# A minibinder along a beta strand of a DUF4352 protein

An arginine stands out on this face of the DUF4352 domain-containing protein from Halapricum salinum: both the first strand and the helix of a 67-residue starting minibinder lean against it. All structures and binding outcomes here are computational predictions, not experimental measurements.

Target sequence: MVGGGLAGCGGTGFSGTVGTNETPFSVEHSHDYDATPSGTRYVISVTATNDGNDPVPEDNRRPKFACVFRDESGDTIHETSRELLESIPPGGSVDLEFILAVDVDQAKRYVLSVGWAPDQESGE

Starting binder: MRLVERIENFNPSEGRRYYIPVYRDGKRYFYRDLSADNRLRELPPDFGASSSAPPELVAVVRRLRAQ

That arginine is target Arg82. Beside it, the binder's first strand pairs backbone to backbone with target Glu79, Ser81, Glu83 and Leu85. Below, residues belong to the binder unless marked as the target's. Each candidate is built from and compared with the reference, the best design so far, initially the starting binder.

## The paired strand and the helix

Candidate 1 changes Leu3 to Val, Glu5 to Arg, Pro55 to Tyr and Glu56 to Asp. Leu3 touches target Leu85, Glu5 target Arg82 and Leu84, Pro55 target Ile99, and Glu56 target His78 and Arg82. It ranks far lower. With no reliable placement of the binder, no single substitution can be blamed.

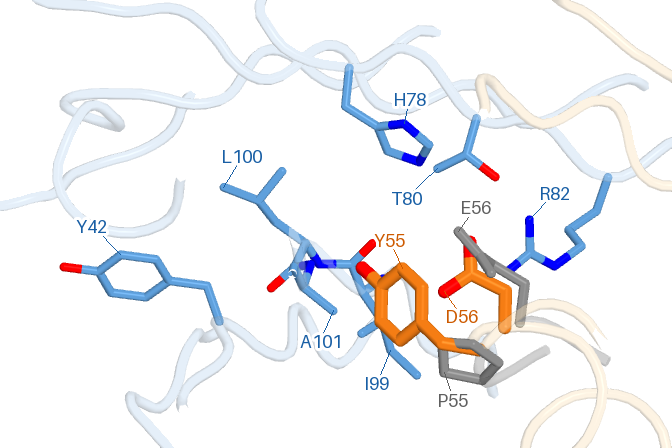
Glu56 to Asp and Pro55 to Tyr, overlaid on the reference pose near target His78, Arg82 and Ile99, with old side chains gray, new ones orange and target residues blue. Each close-up shows one of several predicted models, with close polar atoms joined by dashes; the text counts only contacts that most of the models share.

Candidate 2 takes Arg2 to Pro, Phe10 to Asn, Pro12 to His and Arg24 to Asn. Both arginines form salt bridges with target Glu86, Phe10 lies against target Glu79, and Pro12 meets target Thr76. The set is predicted to weaken binding greatly. Asn10 keeps the backbone pairing and His12 extends it to target Ile77, but both bridges vanish, which may outweigh that gain.

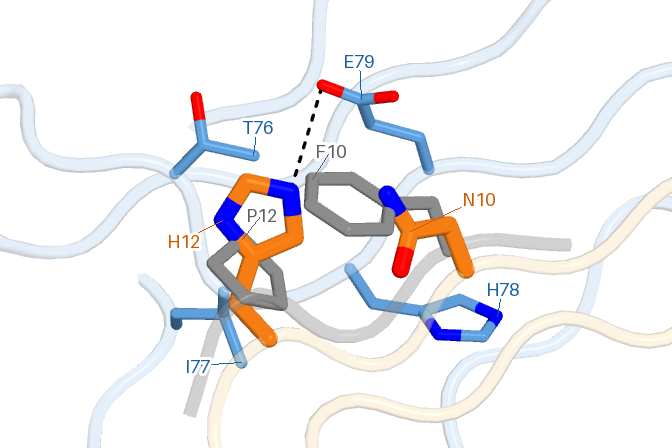
Phe10 to Asn and Pro12 to His beside target Thr76 through Glu79.

In candidate 3, Leu3 to Ile, beside target Leu85, accompanies Arg6 to His and Glu8 to Tyr. Arg6 and Glu8 form salt bridges with target Glu83 and Lys64, respectively. This is expected to be a much weaker binder. Its pose is uncertain, though losing the charge pairs plausibly loosens the strand.

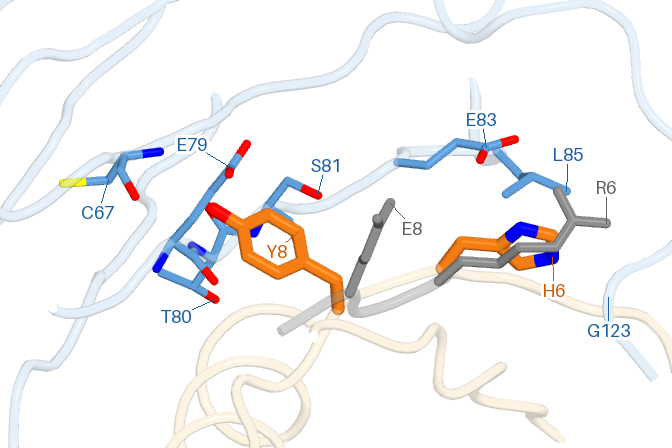
Arg6 to His and Glu8 to Tyr, overlaid on the reference pose near target Ser81 and Glu83.

Candidate 4 combines Pro21 to Glu, Leu34 to Pro, Pro55 to Ala and Val60 to Glu. The first two sites lack steady target contacts; on the helix, Pro55 touches target Ile99 and Val60 target Arg82. It ranks far lower, without a dependable pose. Disturbed helix packing or a loop strained by proline could contribute.

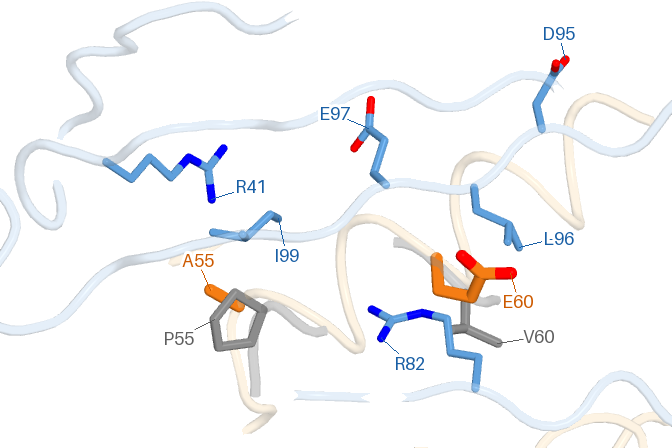
Val60 to Glu and Pro55 to Ala near target Arg82 and Ile99.

Candidate 5 carries Arg2 to Glu, Val4 to Leu, Phe10 to Glu and Pro55 to Ala. Arg2 and Val4 contact target Glu86, Phe10 target Glu79, and Pro55 target Ile99. Binding is predicted to be severely impaired. No clear pose emerges, but both new glutamates occupy sites that faced acidic residues, suggesting repulsion.

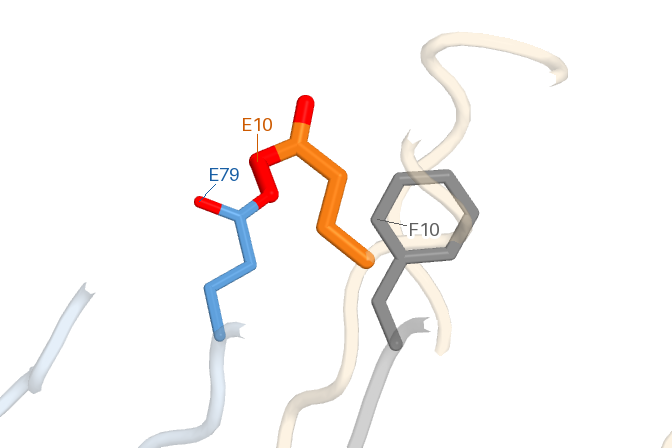
Phe10 to Glu beside target Glu79.

## The middle of the strand

Candidate 6 changes Arg6 to Glu, Glu8 to Ser and Arg32 to Trp. Arg6 and Glu8 pair with target Glu83 and Lys64, while Arg32 only grazes target Glu124. A much weaker binder is expected. The model cannot place it reliably; as in candidate 3, lost charge pairing is a possible cause.

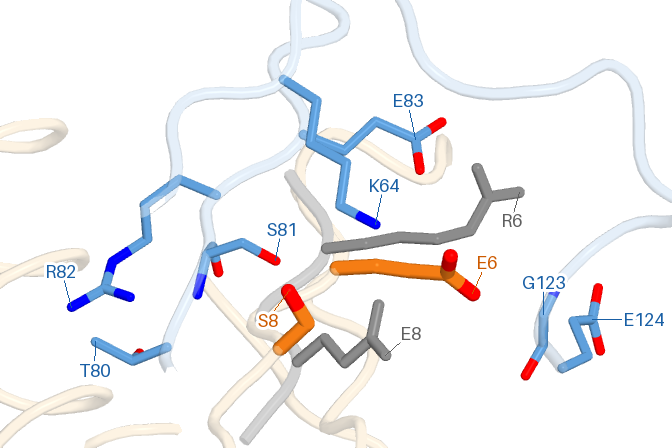
Arg6 to Glu and Glu8 to Ser, overlaid on the reference pose near target Lys64 and Glu83.

Candidate 7 has Glu5 to Ser, Glu8 to Gln and Val60 to Ala. Glu5 and Val60 rest against target Arg82, and Glu8 bridges to target Lys64. It ranks far lower, its pose unresolved. Glutamine keeps glutamate's size without its charge, and the two smaller residues may cover target Arg82 less well.

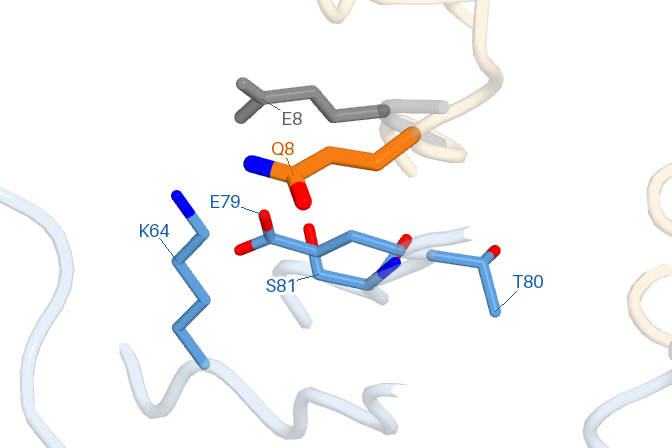
Glu8 to Gln, overlaid on the reference pose near target Lys64 and Ser81.

Candidate 8 brings Arg6 to Tyr, Asn9 to Gln, Val60 to Glu and Arg63 to Tyr. Arg6 pairs with target Glu83, Asn9 hydrogen-bonds to target Thr80, Val60 touches target Arg82, and Arg63 lies along target Val94 to Leu96. Together the substitutions are predicted to weaken binding sharply. Without a trustworthy pose, the cause stays open.

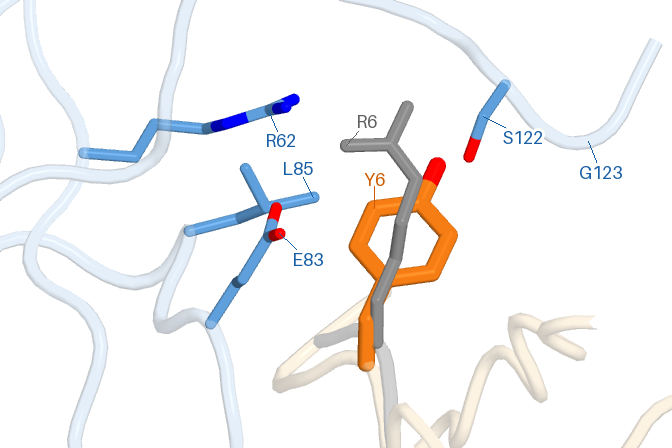
Arg6 to Tyr near target Arg62, Glu83 and Leu85.

## The strand's ends and their neighbors

Candidate 9 changes Arg2 to Lys, Asn11 to Asp, Pro12 to Phe and Arg32 to Ala. In order, the old residues contact target Glu86, His78, Thr76 and, faintly, Glu124. It ranks lower. Asp11 keeps the hydrogen bond to target His78, and Phe12 adds backbone pairing with target Ile77. Lys2, however, loses the salt bridge, perhaps because lysine has less reach.

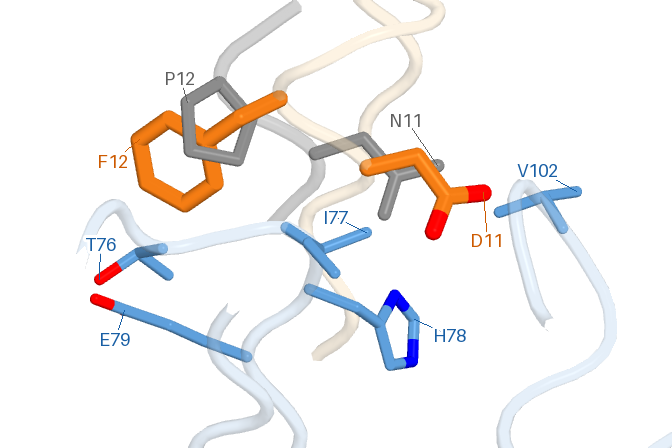
Pro12 to Phe and Asn11 to Asp near target Thr76, Ile77 and His78.

Candidate 10 takes Arg2 to Phe, Phe10 to Trp and Ala59 to Gly. Arg2 bridges to target Glu86, Phe10 pairs with target Glu79, and Ala59 brushes target Glu97 and Ile99. This is predicted to impair binding greatly. Trp10 preserves the pairing, but the bridge disappears, and Glu56 and Val60 lose their target contacts. Glycine, a poor helix former, may unsettle the helix.

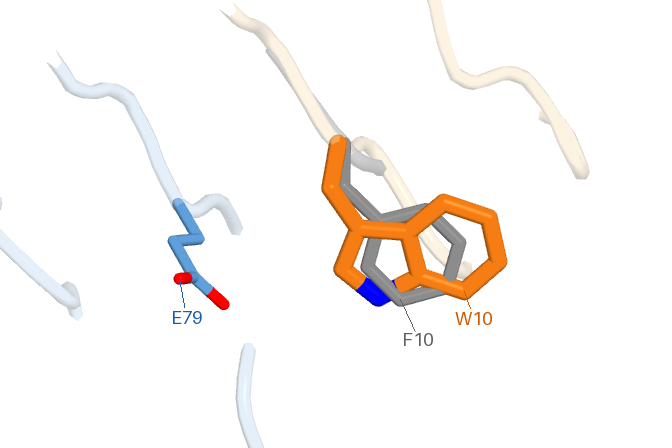
Phe10 to Trp beside target Glu79.

## Around target His78 and Arg82

Candidate 11 combines Ile7 to Trp, Asn11 to Leu and Arg63 to Tyr. Ile7 touches target Arg82, while Asn11 hydrogen-bonds to target His78 and Arg63 to the backbone of target Asp95. It is expected to be a far weaker binder. Its placement is uncertain, so crowding and lost hydrogen bonds remain guesses.

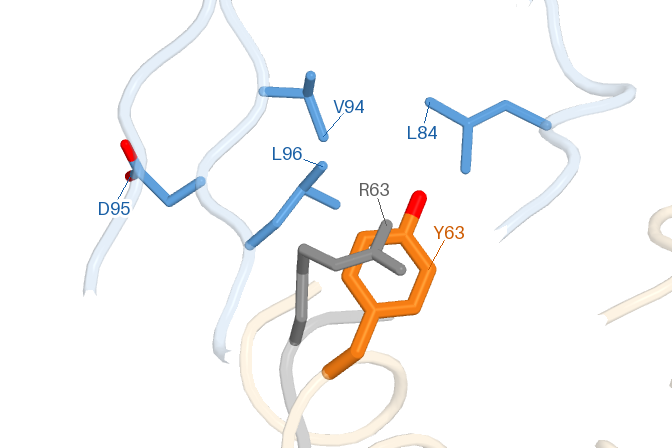
Arg63 to Tyr, overlaid on the reference pose near target Val94, Asp95 and Leu96.

Candidate 12 carries Leu3 to Arg, Asn9 to Ile and Glu56 to Asp. Leu3 touches target Leu85, Asn9 target His78 and Thr80, and Glu56 target His78 and Arg82. The set is predicted to strengthen binding, and all three substitutions enter the reference.

Arg3 still rests on target Leu85, and Ile9 makes only glancing contact. Asp56 keeps the hydrogen bond to target His78 and adds a salt bridge to target Arg82, packing against target Thr80 and a hydrogen bond to the backbone of target Ile99. The shorter side chain seems to seat its carboxylate better, while isoleucine may favor the strand conformation. Neither effect is isolated, and Asp56 does not rescue candidate 1.

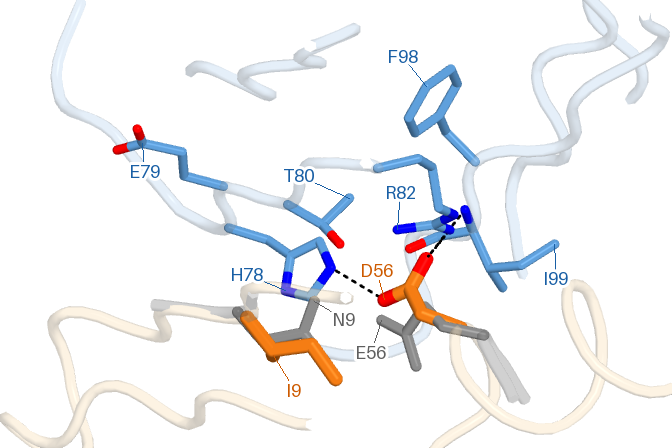
Glu56 to Asp and Asn9 to Ile near target His78, Thr80, Arg82 and Ile99.

Candidate 13 changes Glu5 to Gly, Arg6 to Ala and Phe10 to Met. Glu5 touches target Arg82 and Leu84, Arg6 lies against target Glu83 and now bridges to target Glu121, and Phe10 pairs with target Glu79. It ranks far below the new reference and lacks a settled pose. Flexible glycine and trimmed side chains could undermine the strand.

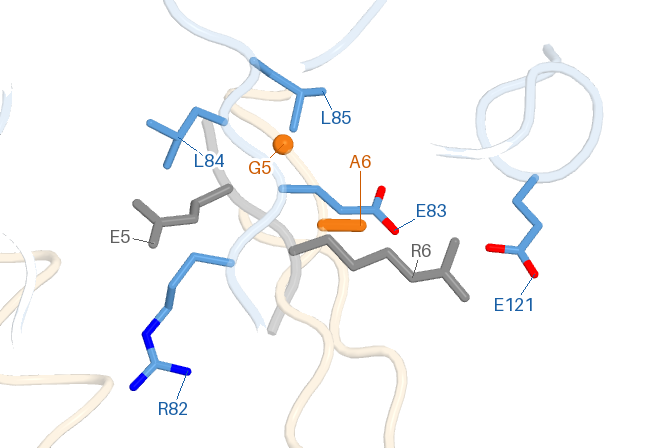
Arg6 to Ala and Glu5 to Gly, overlaid on the reference pose near target Arg82, Glu83 and Glu121.

Candidate 14 has Arg2 to Lys, Pro55 to Ala and Asp56 to Glu. Arg2 holds target Glu86, Pro55 touches target Ile99, and Asp56 links target His78, Arg82 and Ile99. Binding is predicted to weaken greatly. There is no reliable pose to inspect, but the result fits a preference for aspartate here, although the other two substitutions also appear in other low-ranking candidates.

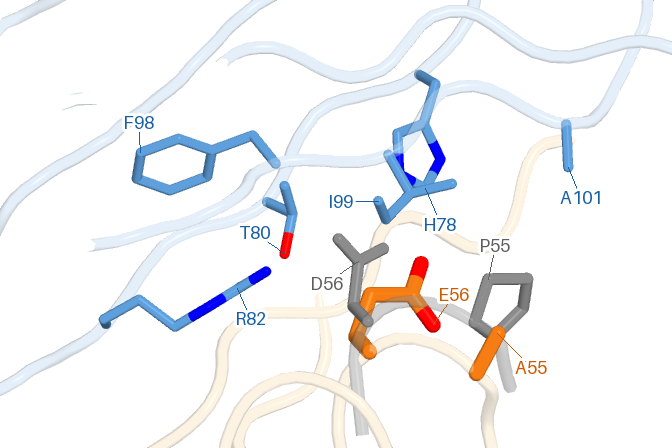
Asp56 to Glu and Pro55 to Ala, overlaid on the reference pose near target His78, Arg82 and Ile99.

## Side chains along the strand

Candidate 15 takes Ile7 to Leu, Glu8 to Trp and Ile9 to Lys. The isoleucines skim the target strand, and Glu8 bridges to target Lys64. A far weaker binder is expected, with no clear placement. Removing an acid and adding a base near the target's positive residues is a plausible cost.

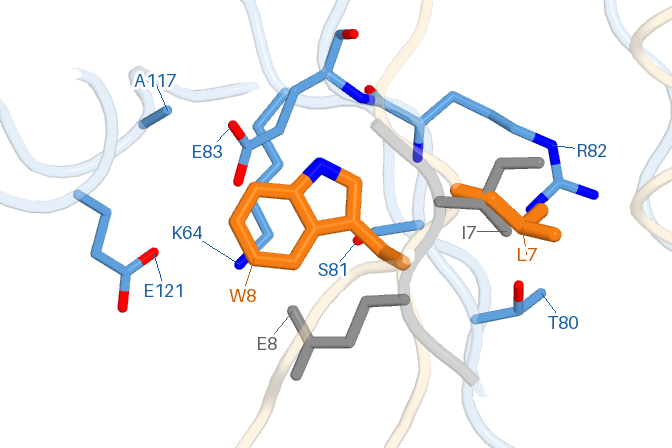
Glu8 to Trp and Ile7 to Leu, overlaid on the reference pose near target Lys64 and Arg82.

Candidate 16 combines Val4 to Ile, Asn11 to Tyr, Pro21 to Asn and Arg62 to Lys. Val4 pairs with target Leu85 and touches target Glu86, Asn11 hydrogen-bonds to target His78, and Pro21 has no steady target partner. The binder's Arg62 bridges to target Glu97 but sits near target Arg41. The set is predicted to improve binding, and all four substitutions are kept.

Ile4 retains valine's contacts, Tyr11 lies against target His78 and Val102, and neither Asn21 nor Lys62 steadily engages the target. Broader aromatic packing and relief from repulsion by target Arg41 may outweigh the lost polar contacts, though the contributions cannot be separated.

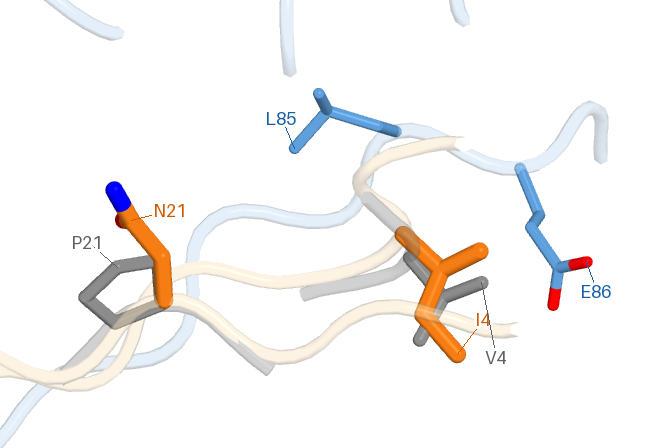
Val4 to Ile and Pro21 to Asn, shown with target Leu85 and Glu86.

## The whole interface

Candidate 16 is the best design overall and is expected to be a far stronger binder than the start.

Its sequence: MRRIERIEIFYPSEGRRYYINVYRDGKRYFYRDLSADNRLRELPPDFGASSSAPPDLVAVVKRLRAQ

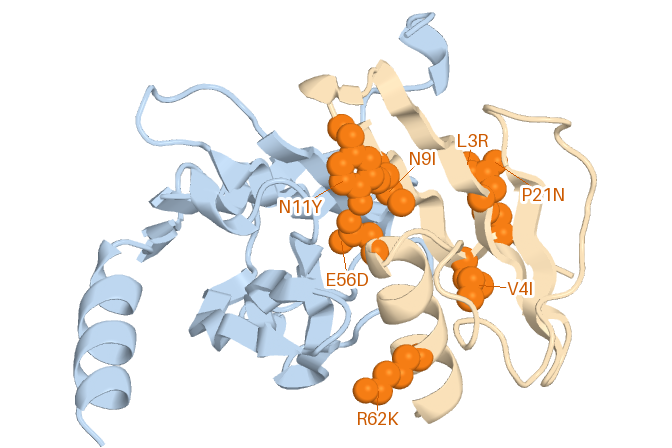
The whole complex, with the target pale blue, the binder pale orange and side chains that differ from the start as orange spheres.

The predictions favor a binder strand that pairs with the target's backbone through positions 4, 6, 8 and 10, supported by complementary charges: Arg2 and Arg24 for target Glu86, and Glu8 for target Lys64. Arg6 and Phe10 are worth retaining, isoleucine is accommodated at 4 and 9, and an aromatic ring at 11 can cover target His78 and Val102.

On the helix, they favor a short acid at 56 between target His78 and Arg82, compact nonpolar residues at 55, 59 and 60 against target Ile99 and Arg82, and Arg63 reaching the backbone of target Asp95.

They disfavor removing the strand's charge pairs, facing target Glu79 or Glu86 with acids, and putting glycine into the strand or helix. Because every candidate carries several substitutions, each preference at a single position remains an inference.